# Reshaping a minibinder against the response regulator YesN

The surface that this binder covered was a patch of helices and adjoining loops, with charged side chains set around a tyrosine and a proline. It belonged to YesN, a two-component response regulator from Lachnospiraceae, and the sequence used here may be a single domain of that protein. Every structure and every verdict on binding came from computation, with nothing measured in the laboratory.

The target sequence: MHEEDSQYTPVVRQIMAEVQQNYKEDMNLKTLAYKYHMNASYLGQIFQKEVGCSFAQYLSNTKNGIAKELILNTNMKINDIAKQVGYPDTSYFYRKFKQCYGLSPASLRDMKKY

The starting binder, 82 residues long: GEEEVDEKEIERILRKARKRARKFRKSVRDIEPGSPEFERAEDDFEEDFFDEFDEALDFASNAQIQRLLSILKNVLAEAEKR

At the outset, the binder's second helix laid Phe50 and Asp51 against target Arg95, Asp54 and Asp58 against target Lys96, and Leu57 against target Tyr92. From the third helix, Asn62, Ile65, Gln66, Leu69 and Lys73 covered the target's Asp26, Pro88, Asp89 and Tyr92. In each round, a script mutated the parent sequence, meaning the top-ranked design up to that point, and the variant was compared with that parent.

## Round 1: Glu2Gly, Glu4Asp and Glu47Lys

The variant with Glu2Gly, Glu4Asp and Glu47Lys was predicted to bind about as well as the parent sequence. Shortening the two residues in the binder's N-terminal loop removed their contacts with target Ser41 and Lys30. On the second helix, Lys47 leaned against target Arg95 and made a backbone hydrogen bond to it, where the glutamate had only grazed it. The binder shifted, and its Asp58 traded the salt bridge to target Lys96 for hydrogen bonds to the target's backbone. Gains and losses may have cancelled, and the parent stayed.

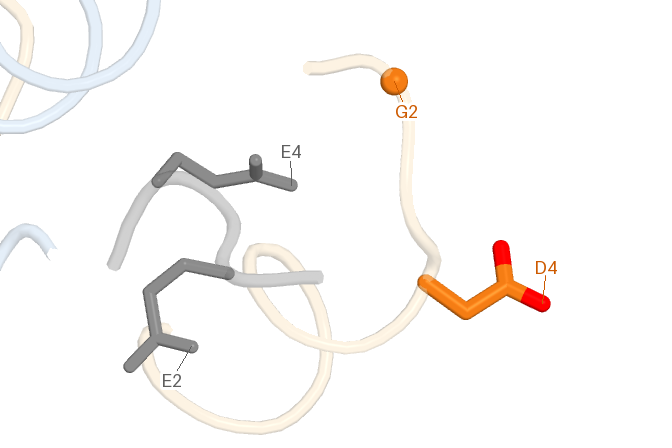
Glu2Gly and Glu4Asp, with the old binder laid onto the new pose, old side chains in gray and new in orange; target residues, blue in these close-ups, are too distant to appear here. In every panel, a dashed line is a polar contact in that particular model; the text goes by what most predictions agree on, which may be fewer bonds.

## Round 2: Glu4Leu, Phe59Thr and Asn62His

The binder with Glu4Leu, Phe59Thr and Asn62His was expected to bind roughly as avidly as its parent. Leu4 still rested on target Lys30, and position 59 had no lasting contact before or after. Although the pose moved, His62 kept the asparagine's contacts with target Asp26 and Pro88 and added a hydrogen bond to the backbone of target Gly86. Histidine apparently could fill this polar site, but the set was not adopted.

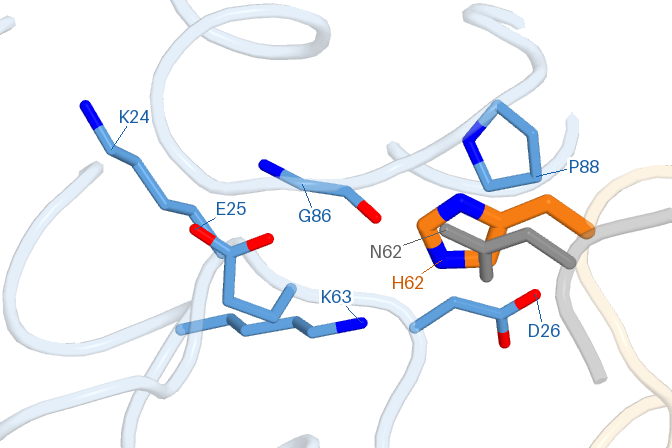
Asn62His among target residues including Asp26, Gly86 and Pro88.

## Round 3: Gly1Ser, Asn62Gly and Gln66Arg

Following Gly1Ser, Asn62Gly and Gln66Arg, the complex was predicted to be less stable. Binder Gly1 had made no regular contact, but Asn62 had lain against target Asp26 and Pro88, and Gln66 had hydrogen-bonded to that proline's backbone. The variant could not be placed reliably, so there were no new contacts to read and no way yet to divide the blame. The parent was kept.

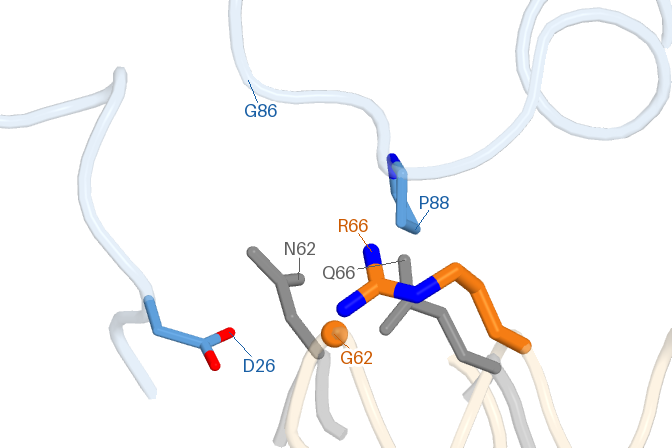
Asn62Gly and Gln66Arg beside target Asp26, Gly86 and Pro88.

## Round 4: Phe59Glu

Once Phe59Glu was in the sequence, computed affinity was much higher, and this variant became the parent. The phenylalanine, on the second helix, had made no sustained contact, and the glutamate merely brushed target Asn28. The more visible changes came elsewhere. Binder Asp6 formed a salt bridge with target Lys30 as Glu4 let go of it, binder Glu47 paired with target Arg95, and binder Asp58 hydrogen-bonded to target Tyr92.

Perhaps the added negative charge helped the binder settle against a surface rich in basic residues. Simply removing the aromatic ring seemed a weaker explanation, since threonine here had brought no gain, albeit alongside other mutations.

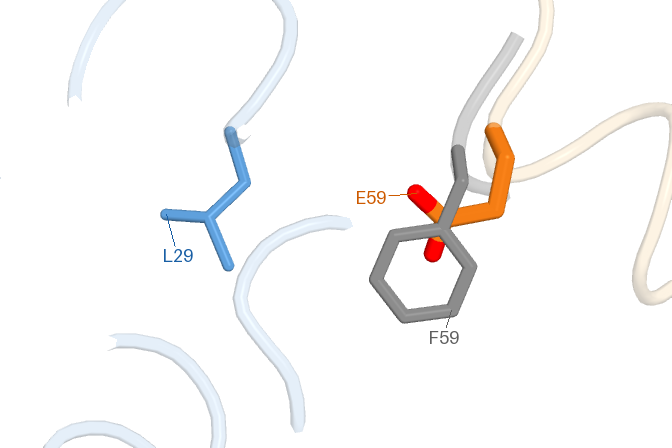
Phe59Glu near target Leu29.

## Round 5: Asp6Glu, Asp58Asn and Gln66Phe

Benchmarked against the new parent, the variant with Asp6Glu, Asp58Asn and Gln66Phe ranked far lower for predicted binding and was dropped. No trustworthy pose emerged. Asparagine could not have kept Asp58's salt bridge to target Lys96, phenylalanine could not have made Gln66's hydrogen bond to target Pro88, and a longer acid at position 6 might have disturbed the pairing with target Lys30. Any of these could have mattered.

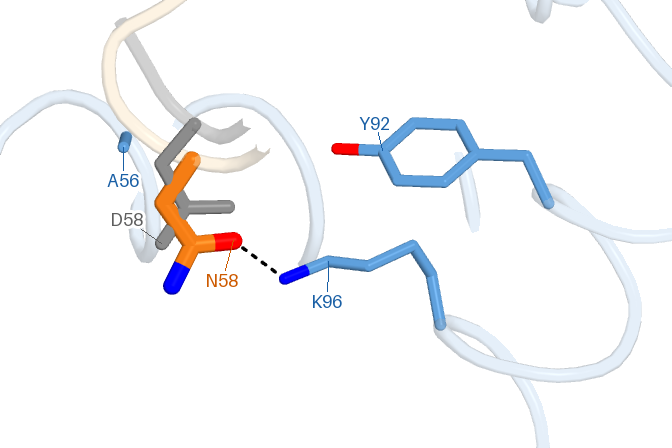
Asp58Asn with target Ala56, Tyr92 and Lys96.

## Round 6: Asp6Ser, Glu55Asp and Asn62Gly

With Asp6Ser, Glu55Asp and Asn62Gly, the binder was modelled as gripping the target much worse. Its placement was again uncertain. Serine removed the charge that had paired with target Lys30, and glycine removed the side chain next to target Asp26 and Pro88, while binder Glu55 had had no lasting contact to lose. Gly62 had now appeared in both this setback and round 3, though never alone. The parent stood.

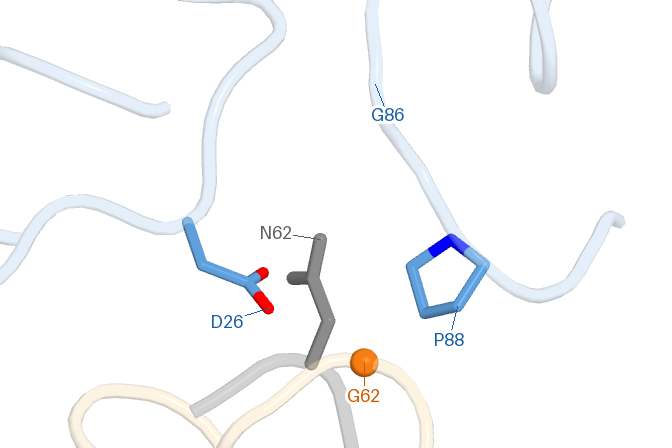
Asn62Gly facing target Asp26, Gly86 and Pro88.

## Round 7: Glu4Ala, Gln66Arg and Ser70Ala

The variant with Glu4Ala, Gln66Arg and Ser70Ala was predicted to bind more avidly than the parent, and all three mutations were carried forward. Ala4 made a backbone hydrogen bond to target Lys30, which the glutamate had no longer been holding. Arg66 gave up the glutamine's hydrogen bond but still lay against target Pro88, as its long aliphatic stem allowed. Position 70 stayed clear of the target, though alanine generally favors a helix. Meanwhile, binder Asp54 gained a salt bridge to target Arg95, and Asp6 lost its bridge to target Lys30. No single mutation could be credited.

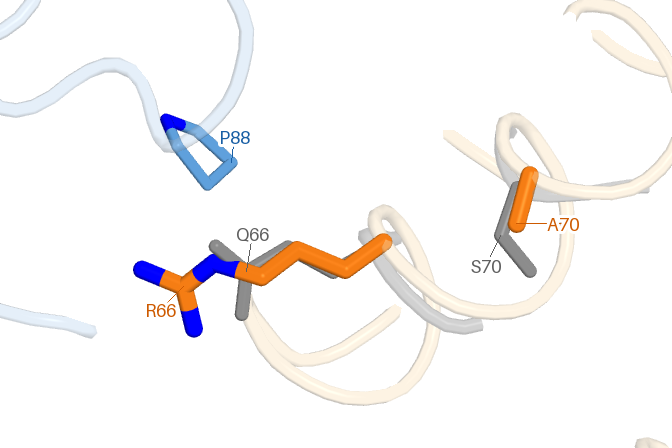
Gln66Arg and Ser70Ala near target Pro88.

## Round 8: Gly1Ser, Glu2Pro and Leu72Met

The binder with Gly1Ser, Glu2Pro and Leu72Met was expected to bind more avidly than its parent, and it took over that role. Pro2 rested on target Tyr34, as the glutamate had by then, and positions 1 and 72 made no persistent contact in either design. Proline stacks well on aromatic rings and stiffens a loop, which might have helped, but the contacts themselves did not explain the gain.

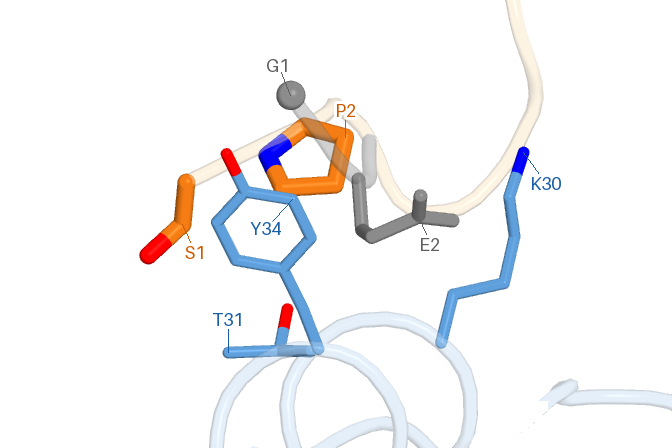
Glu2Pro and Gly1Ser beside target Lys30, Thr31 and Tyr34.

## Round 9: Asn62Gly

Following Asn62Gly alone, the complex was predicted to be far less stable. Gly62 preserved the backbone hydrogen bond to target Asp26 but lost the close fit against Asp26 and target Pro88. Binder Asp54 also lost its salt bridge to target Arg95. The backbone bond was evidently not enough, and glycine's flexibility may also have loosened the start of the third helix. This made Gly62 a plausible culprit in rounds 3 and 6, and the asparagine stayed.

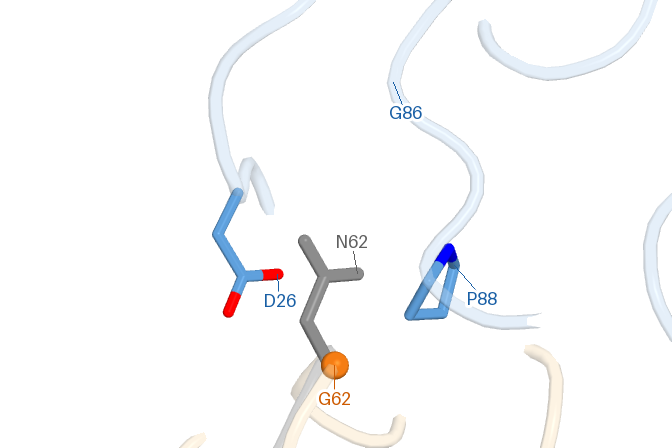
The single mutation Asn62Gly with target Asp26, Gly86 and Pro88.

## Round 10: Glu46Phe, Glu47Asp and Ser61Asp

Once Glu46Phe, Glu47Asp and Ser61Asp were in the sequence, computed affinity was much lower, so the parent remained. Phe46 lost the glutamate's faint contact with target Ser91, and position 47 only skimmed target Arg95 with either acid. In the loop before the third helix, Asp61 brought a negative charge close to target Asp26, a likely source of repulsion. Binder Ala4 and Phe50 also drew away from target Asn28 and Ser91, respectively.

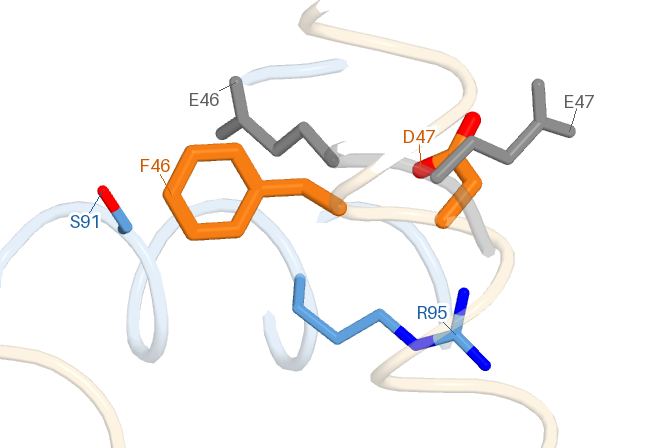
Glu47Asp and Glu46Phe opposite target Ser91 and Arg95.

## Round 11: Glu47Asp

Benchmarked against the parent, the Glu47Asp variant ranked about equally for predicted binding and was not taken up. The shorter acid turned a marginal contact with target Arg95 into a salt bridge, but binder Asp54 lost its own bridge to that arginine. Binder Ser1 also came to rest on target Tyr34. Arg95 seemed simply to have changed partners, a reminder that a new salt bridge need not be a net gain.

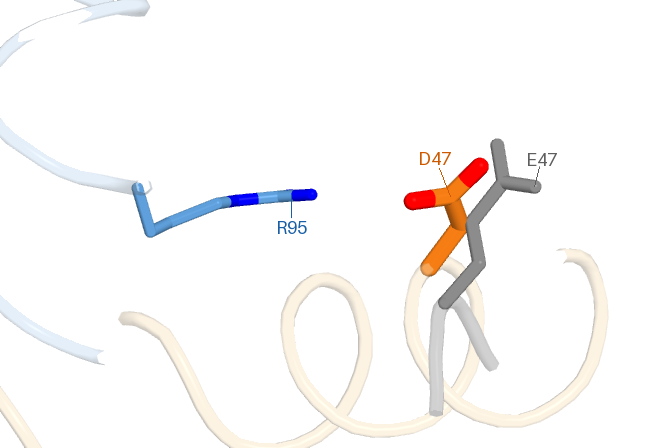
Glu47Asp next to target Arg95.

## Round 12: Glu46Phe

With Glu46Phe alone, the binder was modelled as gripping the target much worse, and the mutation was discarded. The light contact with target Ser91 disappeared, and binder Ser1 met target Tyr34, changes too small to explain such a drop. The glutamate may have mattered for the binder's own helix or for its overall attraction to a basic surface. This mutation could by itself have accounted for round 10, leaving the cost of Asp61 unresolved.

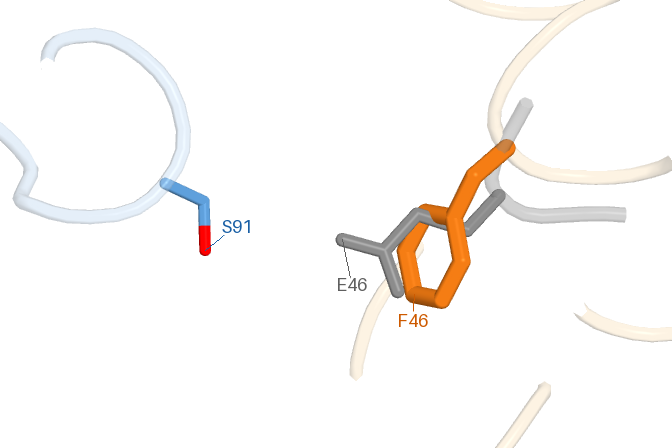
Glu46Phe near target Ser91.

## Round 13: Asn62Leu, Arg66Val and Lys73Asn

The variant with Asn62Leu, Arg66Val and Lys73Asn was predicted to bind far less avidly than the parent, which was retained. All three positions lay on the third helix, and no dependable pose was found. Leucine put a nonpolar group where asparagine had met target Asp26, valine offered less reach toward target Pro88, and Asn73 lacked the charge for a salt bridge to target Asp89. Their separate effects remained unknown.

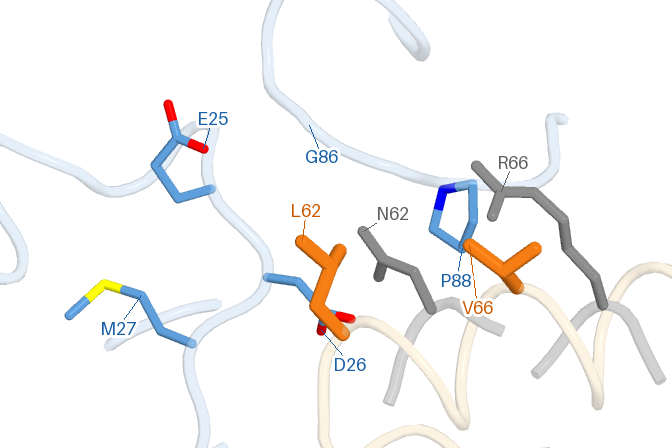
Asn62Leu and Arg66Val, with the variant laid onto the earlier pose, near target residues including Asp26, Gly86 and Pro88.

## Round 14: Asp6Ser, Glu46Phe and Asn62Gly

The binder with Asp6Ser, Glu46Phe and Asn62Gly was expected to bind much less avidly than the parent and was set aside. Position 6 had no stable contact either way. The pose shifted, taking Gly62 from target Asp26 and Pro88 to the fringe of target Thr31, and releasing binder Ala4 from target Asn28 and Lys30. Phe46 now leaned on target Ser91, and binder Asp54 found target Tyr92 and Lys96. These new contacts apparently could not offset two mutations that had each been costly alone.

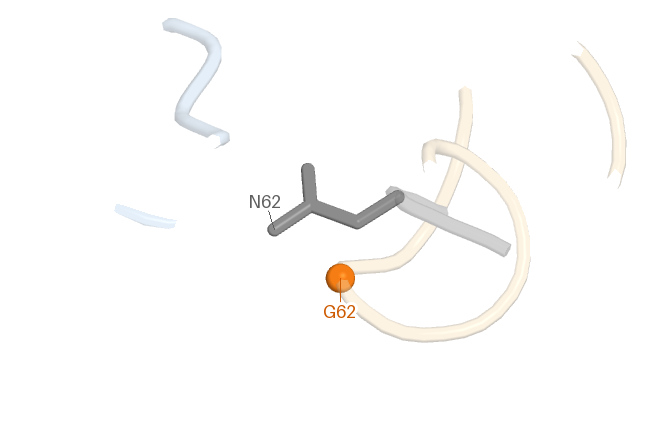
Asn62Gly, with the old binder laid onto the new pose and no target residue near enough to draw.

## Round 15: Leu57Phe, Asp58Thr and Ile65Gly

Following Leu57Phe, Asp58Thr and Ile65Gly, the complex was predicted to be far less stable, and the parent was unchanged. In a shifted pose, Phe57 reached both target Pro88 and Tyr92 but lacked the leucine's backbone hydrogen bond to the tyrosine. Thr58 still bonded to Tyr92 and picked up target Leu59, Ser60 and Lys63, yet forfeited the salt bridge to target Lys96. Gly65 scarcely reached Pro88, where isoleucine had covered both rings. Losing that charge pair and hydrophobic cover probably outweighed the additions.

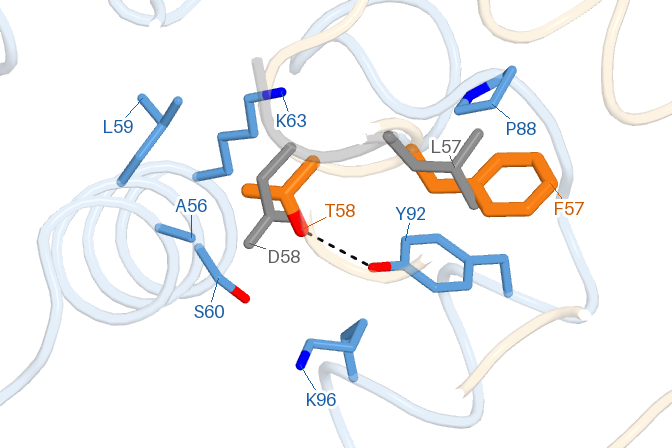
Asp58Thr and Leu57Phe, with the old binder laid onto the new pose, among target residues including Ala56, Pro88, Tyr92 and Lys96.

## Round 16: Ala63Ser, Arg66Lys and Leu69Trp

Once Ala63Ser, Arg66Lys and Leu69Trp were in the sequence, computed affinity was much lower, and none was kept. Position 63 stayed at the edge of target Asp26, and Lys66 held target Pro88 more loosely than arginine had. Trp69 extended beyond the leucine's partners, target Asp89 and Tyr92, to Ser91 and Arg95, hydrogen-bonding to Asp89 and Ser91. However, binder Phe50 lost target Ser91 and Tyr92, and Leu57 lost its backbone bond to that tyrosine. The bulky indole may have crowded out its neighbors.

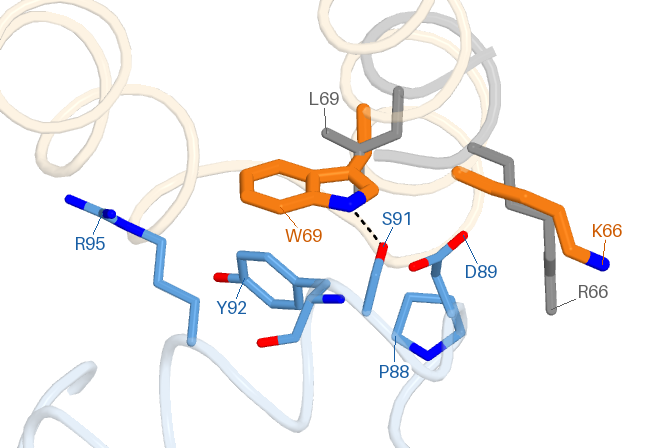
Leu69Trp and Arg66Lys with target Pro88, Asp89, Ser91, Tyr92 and Arg95.

## Round 17: Glu3Ala, Leu57Ile and Ala63Val

Benchmarked against the parent, the variant with Glu3Ala, Leu57Ile and Ala63Val ranked far lower for predicted binding and went no further. Positions 3 and 63 kept their slight contacts with target Lys30 and Asp26, respectively. Ile57 still lay against target Tyr92 but, like Phe57, lacked the backbone hydrogen bond. Isoleucine and valine branch close to the backbone and suit helices less well than leucine and alanine, so the helices may have been subtly strained.

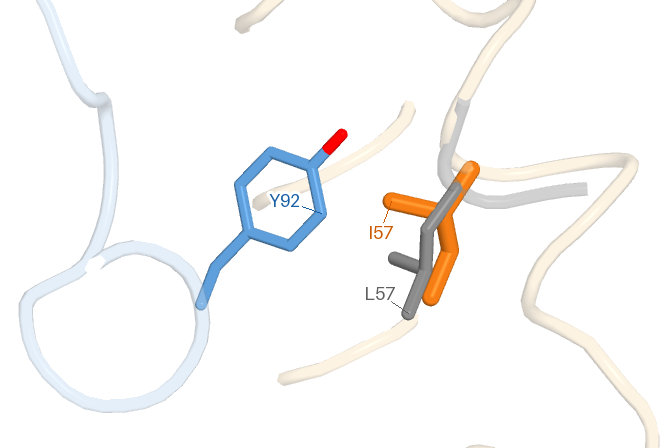
Leu57Ile against target Tyr92.

## Round 18: Glu47Asp, Phe50Leu and Asp54Ser

With Glu47Asp, Phe50Leu and Asp54Ser, the binder was modelled as gripping the target worse, and the parent held. Asp47 stayed on the margin of target Arg95. Leu50 kept contact with that arginine but lost target Ser91 and Tyr92, which the aromatic ring had reached. Ser54 gave up both the salt bridge to Arg95 and a hydrogen bond to target Gln99. Since Glu47Asp alone had been neutral, the other two mutations were the likelier causes.

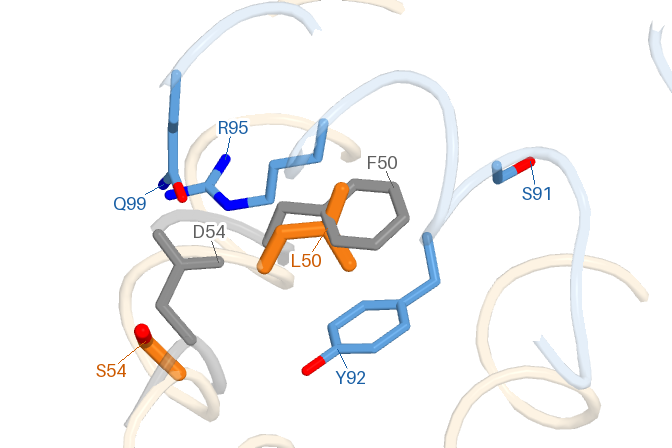
Phe50Leu and Asp54Ser facing target Ser91, Tyr92, Arg95 and Gln99.

## The final design

The best design overall came from round 8 and carried Gly1Ser, Glu2Pro, Glu4Ala, Phe59Glu, Gln66Arg, Ser70Ala and Leu72Met. Its interface was modelled with confidence, and its predicted binding was far better than that of the starting binder.

The final sequence: SPEAVDEKEIERILRKARKRARKFRKSVRDIEPGSPEFERAEDDFEEDFFDEFDEALDEASNAQIRRLLAIMKNVLAEAEKR

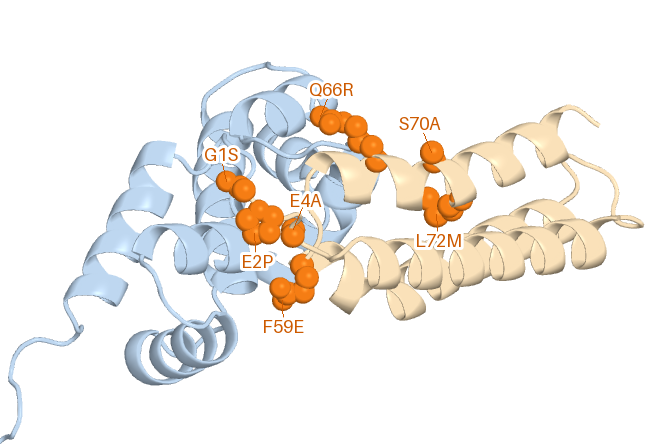
The whole final complex, with the target in pale blue, the binder in pale orange and the side chains that differ from the start as orange spheres.

## What this target wants from a binder

The predictions favored a hydrophobic center over target Tyr92 and Pro88, built from an aromatic residue at binder position 50, leucines at 57 and 69, and isoleucine at 65. Around it they favored matched charges: Asp51 and Asp54 for target Arg95, Asp58 for target Lys96, and Lys73 for target Asp89. Binder position 62 called for a polar side chain that fitted against target Asp26 and Pro88, either asparagine or possibly histidine, while a long arginine at 66 was compatible with covering the proline. At the edge, binder Pro2 met target Tyr34 and Ala4 met target Asn28 and Lys30. Much of this picture rested on grouped mutations, whereas the preference for glutamate at binder positions 46 and 59 came from single changes, even though both residues hardly met the target.

The clearest things to avoid were glycine at binder position 62 and phenylalanine at 46 or 59. More tentatively, the predictions argued against removing the interface charges, placing an acid beside target Asp26, or reshaping the hydrophobic center, even when the replacement made new contacts of its own.